Client: The target is a HigA family addiction module antitoxin from Ruminococcus flavefaciens: MNEHIQFHPGYYLQEIIVDMNITVEEFSEITKINKEEINSILDGKIPVNADISKKLSDALCLSEELWLNLQKHYDEFVHNER

The starting binder is an antibody Fv: VH: QVQLVQSGAEVKKPGSSVKVSCKASGGNILSYLISWVRQAPGQGLEWMGWIMGALGRTNYAQKFQGRVIITADESSNTAYMELNSLKSEDTAVYYCAKLPDEKTSSGRPIPTRALGIWGQGTMVTVSS VL: DIVLTQTPLSLPVSLGDQASISCRSSQSLLHSDGNTYLHWYLQKPGQSPKLLIYKVSNRASGVPDRFSGSGSGTDFTLKISRVEAEDLGVYFCSQSVQGYQPTFGAGTKLELK

A model of the two together, with the target as the first chain:
Amino acid sequence: MNEHIQFHPGYYLQEIIVDMNITVEEFSEITKINKEEINSILDGKIPVNADISKKLSDALCLSEELWLNLQKHYDEFVHNER
Amino acid sequence: QVQLVQSGAEVKKPGSSVKVSCKASGGNILSYLISWVRQAPGQGLEWMGWIMGALGRTNYAQKFQGRVIITADESSNTAYMELNSLKSEDTAVYYCAKLPDEKTSSGRPIPTRALGIWGQGTMVTVSS
Amino acid sequence: DIVLTQTPLSLPVSLGDQASISCRSSQSLLHSDGNTYLHWYLQKPGQSPKLLIYKVSNRASGVPDRFSGSGSGTDFTLKISRVEAEDLGVYFCSQSVQGYQPTFGAGTKLELK
């Protein structure tokens, strides 16, 4: 098994929200992503898709490619564990 | 279990720089928020900054802004802290640290905001 | 910056004693998310700090149940029900209510009488 664990993008999103020191409600307003979707991403229940990655990149000045690559690496990690 | 293994002790002259390494064992350094904390002899702990390597993000304590550079390298699985323009007051043990590995039953990290895993420390002595 | 004041700075004990260490914060450590971000670390001589308690009262993995934390707002306490030799060292409280930018108390040295 690969020693290099890959986290769901929600892990990194949590780190950003903590760094910004804001609530999920405030983050929802900033990103234009509804609160339920944000919580689902944070819980690792849904992927970051193209629509979400664009909203995140527009709000956070990070690339869409960054978020999509994080999701791709997580999906590959989970697939290889099974 | 993830371990953080740091480089060895260094003796430096005032005005020089030091670069301390922090190698992850049993995990991926880019996946972690790696914090740097120092402790001067006989004194308490002082946060210097952190890196989120996978996101290319850093944050530095105001006291060290302009003097500290924190980086991470995927190929060596190592984070680095460079402190420039050293003064005698920079004599300290320098630690890297990360969030605990503890997870909920669903496998998500517990959001502690605490430093659960620490490197062994690197003594940096600045003297003329 | 949020200042953490620990008392006492030195706590002499006999093995088997109860010990109690106080940490007072210059401002509330209650975050708008409902969590209180106050943590306790133990640093034994020549070692790095070890996390004991996170978020006031939660023991980190592998920490014996003789350690307990309590408190709210600005006043916090770490208790050791029966001090053992392995418990000697310096205890630090720490806060992270403003994210991953912690501050630390000056420490309380738990030492034998």
């Amino acid at each position: 098994m690969n020693e290099h664990i890959q986290f769901h993008p929600g892990y990194y999103l949590q780190e950003i929200i903590v760094d910004m020191n804001i609530t999920v409600e405030e983050f929802s307003e900033i990103t234009k992503i509804n609160k339920e979707e944000i919580n689902s991403i944070l819980d690792g229940k849904i992927p970051v898709n193209a629509d979400i990655s664009k909203k995140l990149s527009d709000a956070l000045c990070l690339s869409e490619e960054l978020w999509l690559n994080l999701q791709k690496h997580y999906d590959e990690f989970v697939h290889n564990e099974r | 279990q993830v371990q953080l293994v740091q480089s060895g002790a260094e003796v430096k002259k005032p005005g020089s720089s030091v670069k301390v390494s922090c190698k992850a064992s049993g995990g991926n350094i880019l996946s972690y928020l790696i914090s740097w904390v120092r402790q001067a002899p006989g004194q308490g702990l002082e946060w210097m900054g952190w890196i989120m390597g996978a996101l290319g993000r850093t944050n530095y304590a105001q006291k060290f802004q302009g003097r500290v550079i924190i980086t991470a390298d995927e190929s060596s699985n190592t984070a680095y802290m460079e402190l420039n323009s050293l003064k005698s007051e920079d004599t300290a043990v320098y630690y890297c640290a990360k969030l605990p590995d503890e997870k909920t039953s669903s496998g998500r990290p517990i959001p502690t905001r605490a430093l659960g895993i620490w490197g062994q420390g690197t003594m940096v002595t600045v003297s003329s | 910056d949020i200042v953490l004041t620990q008392t006492p700075l030195s706590l002499p004990v006999s093995l088997g004693d109860q010990a109690s260490i106080s940490c007072r914060s210059s401002q509330s450590l209650l975050h708008s998310d409902g969590n209180t971000y106050l943590h306790w670390y133990l640093q034994k001589p020549g070692q790095s700090p070890k996390l004991l308690i996170y978020k006031v009262s939660n023991r980190a993995s592998g920490v014996p149940d003789r350690f307990s934390g309590s408190g709210s707002g600005t006043d916090f306490t770490l208790k050791i029900s029966r001090v053992e030799a392995e418990d000697l060292g310096v205890y630090f409280c720490s806060q992270s209510v403003q994210g991953y930018q912690p501050t630390f108390g000056a420490g309380t040295k738990l030492e034998l009488k």

Where do they meet?

Consultant: Mainly along a target helix bearing Tyr11, Tyr12, Gln14, Glu15, Ile16, Val18 and Asp19, with further contacts at His4, Phe7, Asn21 and Asp43. Binder residues carry a VH or VL label, and numbering is sequential along each chain. All structures and binding effects here are computed estimates, plausible but unmeasured.

Client: Does the VH P111K variant bind less or more avidly than the starting design?

Consultant: Less avidly, by prediction. VH Pro111 in CDR-H3 only grazes target Gln14. The lysine variant cannot be placed reliably, so contacts do not explain the loss.

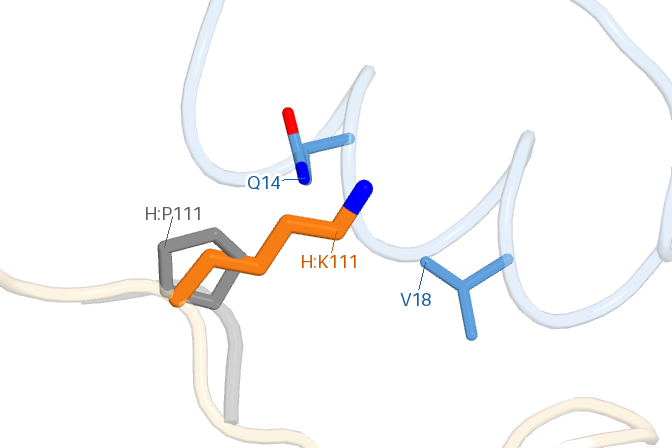
VH P111K overlaid on the earlier pose near target Gln14 and Val18, with the old side chain gray, the new one orange and target residues blue. Dashes in these pictures mark polar contacts in a single prediction; the text follows the consensus of the predictions, so the two can differ.

Client: How would you describe the impact of VL Y100H?

Consultant: Negligible, the predictions suggest, so the running best stays. VL Tyr100 in CDR-L3 rests against target Glu15 and Val18. Histidine keeps the Val18 contact and hydrogen-bonds to Glu15, apparently an even trade.

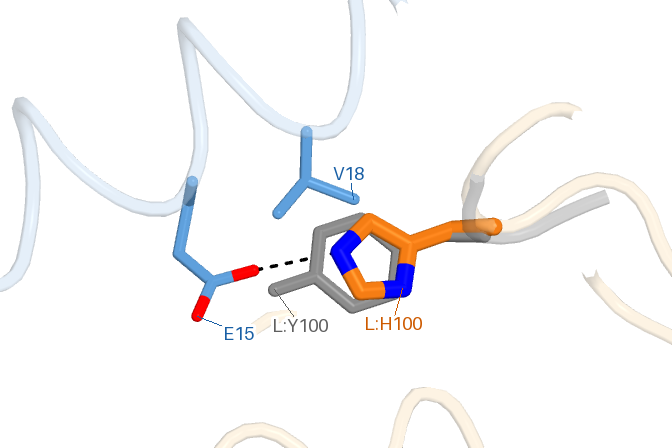
VL Y100H with target Glu15 and Val18.

Client: True or false: with VH S31I and VH W50N, the binder no longer matches the running best.

Consultant: True, it is predicted to bind less well. VH Ser31 in CDR-H1 lies against target Phe7, and VH Trp50 in CDR-H2 against Asp19. The new contacts are uncertain; crowding by isoleucine or loss of the broad tryptophan ring could be responsible.

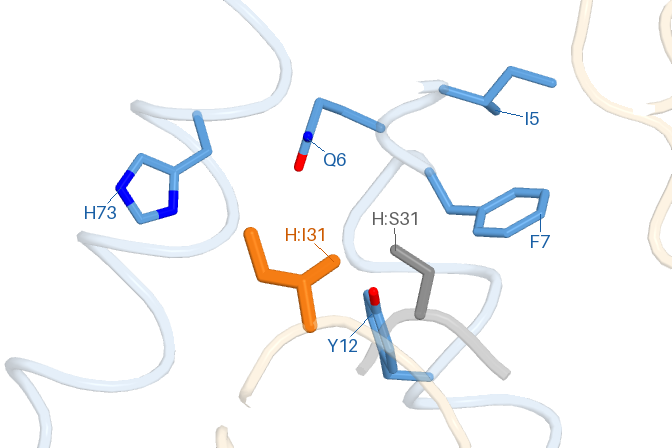
VH S31I with target Ile5, Gln6, Phe7, Tyr12 and His73.

Client: Evaluate VH G26Q with VL Y100G: better binder, worse, or equivalent?

Consultant: Worse, as modelled. VH Gly26 in CDR-H1 scarcely reaches target Glu3, while the VL edit removes the ring covering Glu15 and Val18. That loss is a plausible cause, but no dependable pose emerges and either edit may contribute.

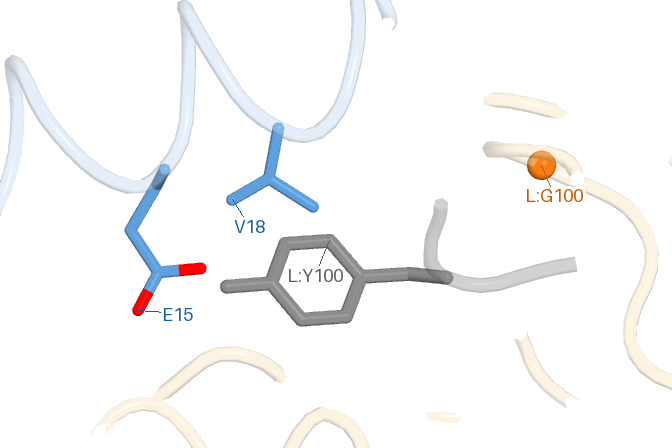
VL Y100G overlaid on the earlier pose, with target Glu15 and Val18.

Client: Tighter or looser binding after VH N28Y and VH M52K?

Consultant: Looser is the prediction. VH Asn28 in CDR-H1 contacts target His4, and VH Met52 in CDR-H2 lies along Glu15. Lysine might seem suited to that acid, but a salt bridge needs the right geometry. With the variant's placement unresolved, neither edit can be singled out.

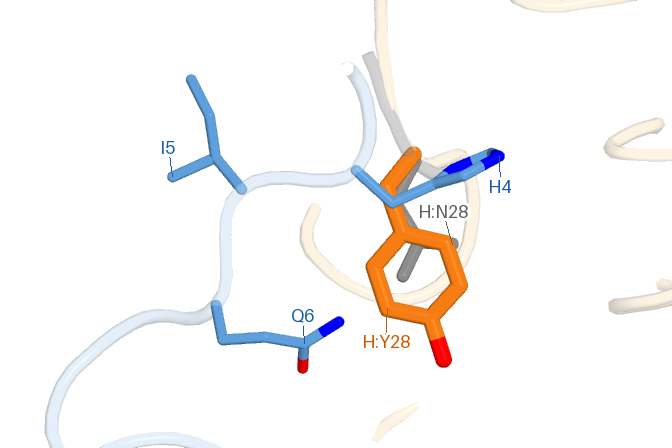
VH N28Y overlaid on the earlier pose, with target His4, Ile5 and Gln6.

Client: Does the VL Y100D variant bind less or more avidly than the running best?

Consultant: Less avidly, as computed. Its contacts are uncertain, but aspartate removes the ring from target Val18 and would bring a negative charge near Glu15, probably a poor match for both.

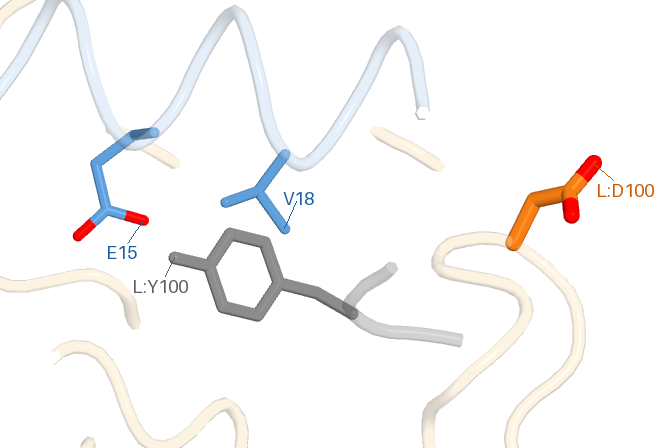
VL Y100D overlaid on the earlier pose, with target Glu15 and Val18.

Client: What is the impact of VH R57M with VH R108K?

Consultant: Negative, according to the prediction. VH Arg57 in CDR-H2 touches target Ile16 and forms a salt bridge with Asp19. VH Arg108 in CDR-H3 pairs with Asp43 and hydrogen-bonds to its backbone. The variant has no trustworthy pose, but methionine lacks the charge and lysine offers fewer hydrogen bonds, so either could hurt.

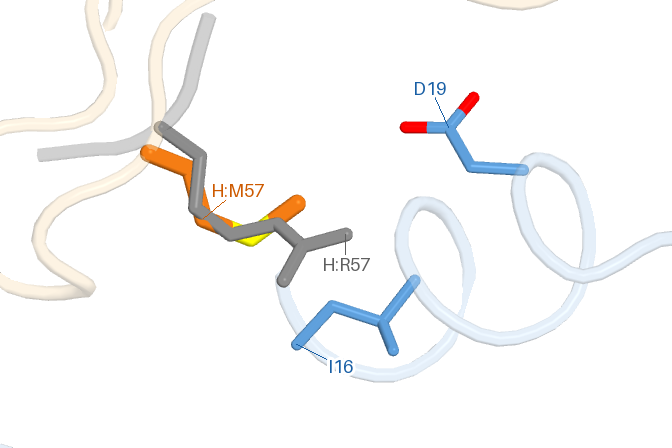
VH R57M with target Ile16 and Asp19.

Client: True or false: with VH R108G and VL G99Y, the binder no longer matches the running best.

Consultant: True, weaker binding is expected. Glycine cannot keep the salt bridge to target Asp43. VL Gly99 in CDR-L3 brushes Val18 and Asn21, where tyrosine may not fit. Both explanations are inferences, as the new arrangement is unclear.

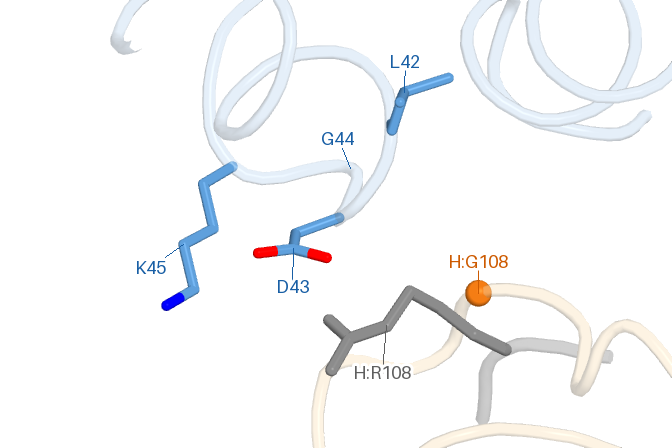
VH R108G overlaid on the earlier pose, with target Leu42, Asp43, Gly44 and Lys45.

Client: Evaluate VL Y100F: better, worse, or equivalent?

Consultant: A worse binder, by prediction. Phenylalanine retains the ring that meets target Glu15 and Val18, yet gives no reliable pose. Since histidine is tolerated, this position may need a ring with a polar group.

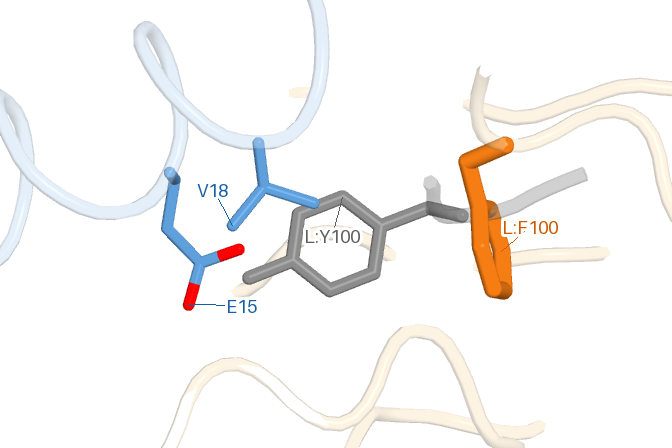
VL Y100F with target Glu15 and Val18.

Client: Tighter or looser after VH N28Y and VH L99N?

Consultant: Looser, as modelled. VH Asn28 sits against target His4, and VH Leu99 in CDR-H3 skims Tyr11 and Glu15; their replacements cannot be placed with confidence. Both variants containing VH N28Y lose ground, which casts suspicion on it without isolating it.

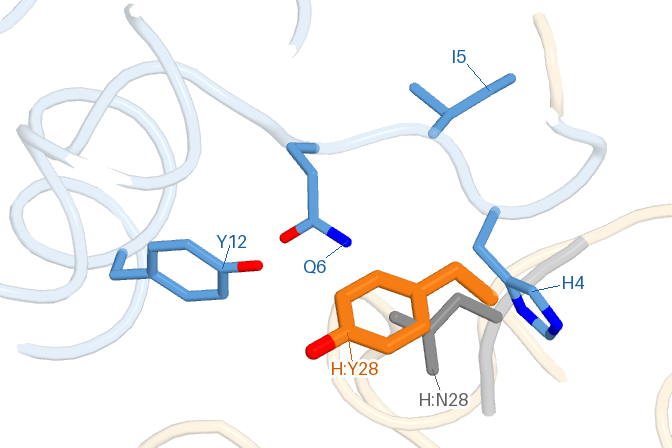
VH N28Y overlaid on the earlier pose, with target His4, Ile5, Gln6 and Tyr12.

Client: Does the VH P109G variant bind less or more avidly?

Consultant: Less avidly, the prediction says. VH Pro109 in CDR-H3 leans on target Tyr11. Glycine presumably gives up that nonpolar contact and loosens the loop, though the resulting pose is uncertain.

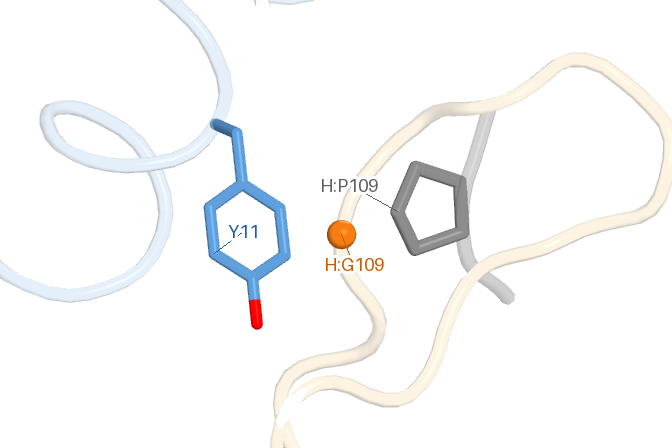
VH P109G with target Tyr11.

Client: How would you describe the impact of VH P109L?

Consultant: Positive, by prediction, and it becomes the running best. Leucine keeps the contact with target Tyr11 and adds a backbone hydrogen bond to Gln14. Next door, VH Arg108 loses its bond to the Asp43 backbone but gains contact with Leu42. Leucine may free the backbone from proline's constraint while preserving nonpolar surface that glycine lacks.

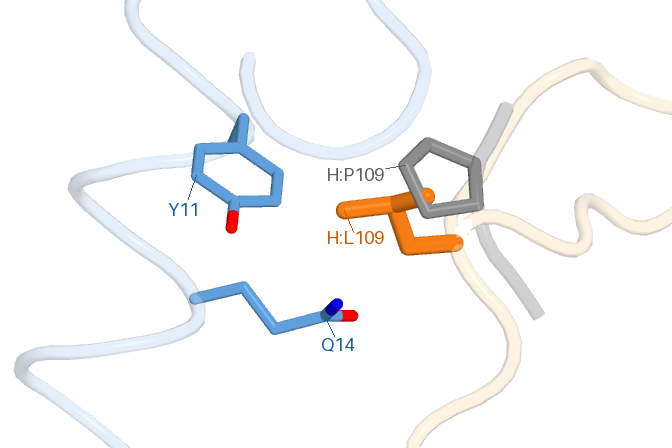
VH P109L with target Tyr11 and Gln14.

Client: True or false: with VH L33F and VL Y100V, the binder no longer matches the running best.

Consultant: True, it is expected to bind far less well. VH Leu33 in CDR-H1 now only grazes target Glu15, while VL Tyr100 still covers Glu15 and Val18. No clear pose results. Losing the polar ring fits the earlier pattern, though phenylalanine's bulk may also matter.

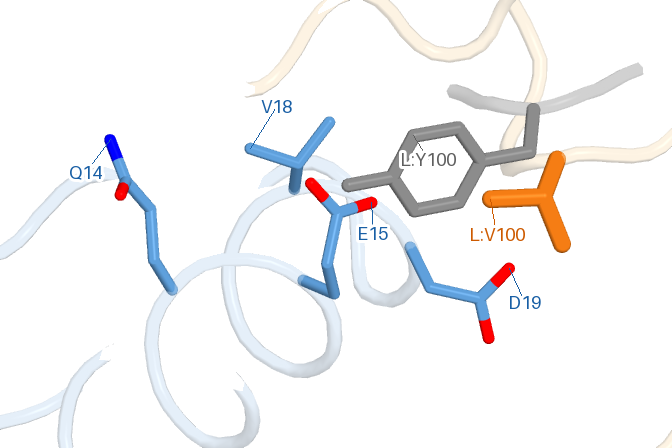
VL Y100V with target Gln14, Glu15, Val18 and Asp19.

Client: Evaluate VH N59K with VH L109M: better, worse, or equivalent?

Consultant: A better binder, as computed, and both edits carry forward. VH Asn59 in CDR-H2 hardly reaches target Asp19 in the preceding design, whereas the longer, positive lysine forms a salt bridge. VH Met109 stays against Tyr11 but loses the backbone bond to Gln14. The charge pair plausibly helps, although the edits' shares are unknown.

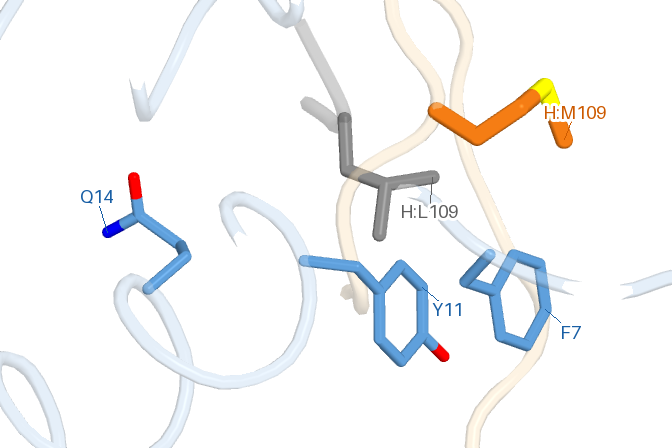
VH L109M with target Phe7, Tyr11 and Gln14.

Client: Tighter or looser after VH I110T and VH P111K?

Consultant: Much tighter, by prediction, and both join the running best. Beforehand, these CDR-H3 residues merely brush target Gln14. Now VH Thr110 hydrogen-bonds to it, while VH Lys111 lies along Tyr11 and Glu15, hydrogen-bonding to the first and forming a salt bridge with the second. VH P111K alone is unfavorable in the starting design, so lysine probably depends on the neighboring threonine, the edits already kept, or both.

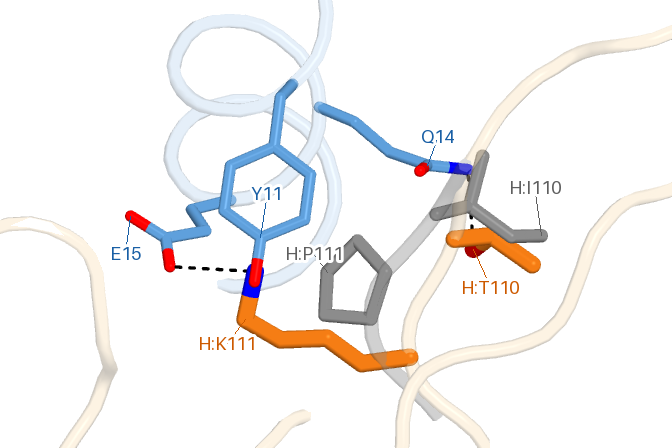
VH P111K and VH I110T with target Tyr11, Gln14 and Glu15.

Client: Does the variant with VH M52I and VH K59N bind less or more avidly?

Consultant: Far less avidly, as modelled, so neither edit stays. VH Ile52 keeps methionine's contact with target Glu15 and adds Tyr12, but VH Ser31 loses a hydrogen bond to Tyr12. At VH 59, the salt bridge to Asp19 becomes a hydrogen bond. Either loss could outweigh the added packing.

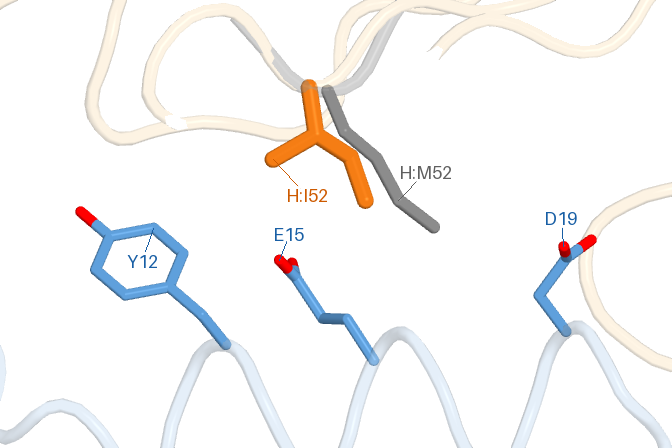
VH M52I with target Tyr12, Glu15 and Asp19.

Client: Which design is best overall?

Consultant: The one carrying VH N59K, P109M, I110T and P111K, predicted to bind far better than the start: VH: QVQLVQSGAEVKKPGSSVKVSCKASGGNILSYLISWVRQAPGQGLEWMGWIMGALGRTKYAQKFQGRVIITADESSNTAYMELNSLKSEDTAVYYCAKLPDEKTSSGRMTKTRALGIWGQGTMVTVSS VL: DIVLTQTPLSLPVSLGDQASISCRSSQSLLHSDGNTYLHWYLQKPGQSPKLLIYKVSNRASGVPDRFSGSGSGTDFTLKISRVEAEDLGVYFCSQSVQGYQPTFGAGTKLELK

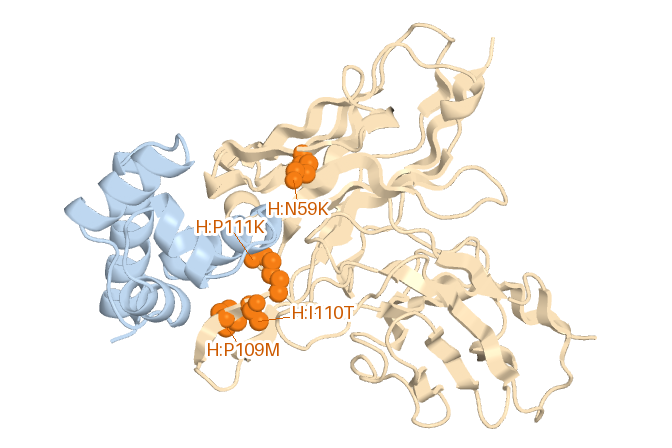
The final complex, with the target pale blue, the binder pale orange and side chains that differ from the start as orange spheres.

Client: What does this target want from a binder?

Consultant: The predictions favor well-placed positive charges facing its acids: VH Lys59 at Asp19, VH Arg108 at Asp43 and VH Lys111 at Glu15. They also favor a small polar side chain, VH Thr110, at target Gln14, and a sizeable nonpolar one at VH 109, where methionine meets Tyr11 and Phe7 in the confidently modelled final interface. Several of these preferences rest on paired edits.

VL 100 appears to need a polar ring, tyrosine or histidine, against target Glu15 and Val18. VH Asn28, Ser31, Trp50 and Met52 supply further contacts and seem worth keeping, though they are only ever changed in pairs.

The predictions disfavor glycine at VH 109, aspartate or phenylalanine at VL 100, and combinations that strip away large contacting side chains. They also caution against adding lysine simply because an acid is near: its value seems to depend on the surrounding residues.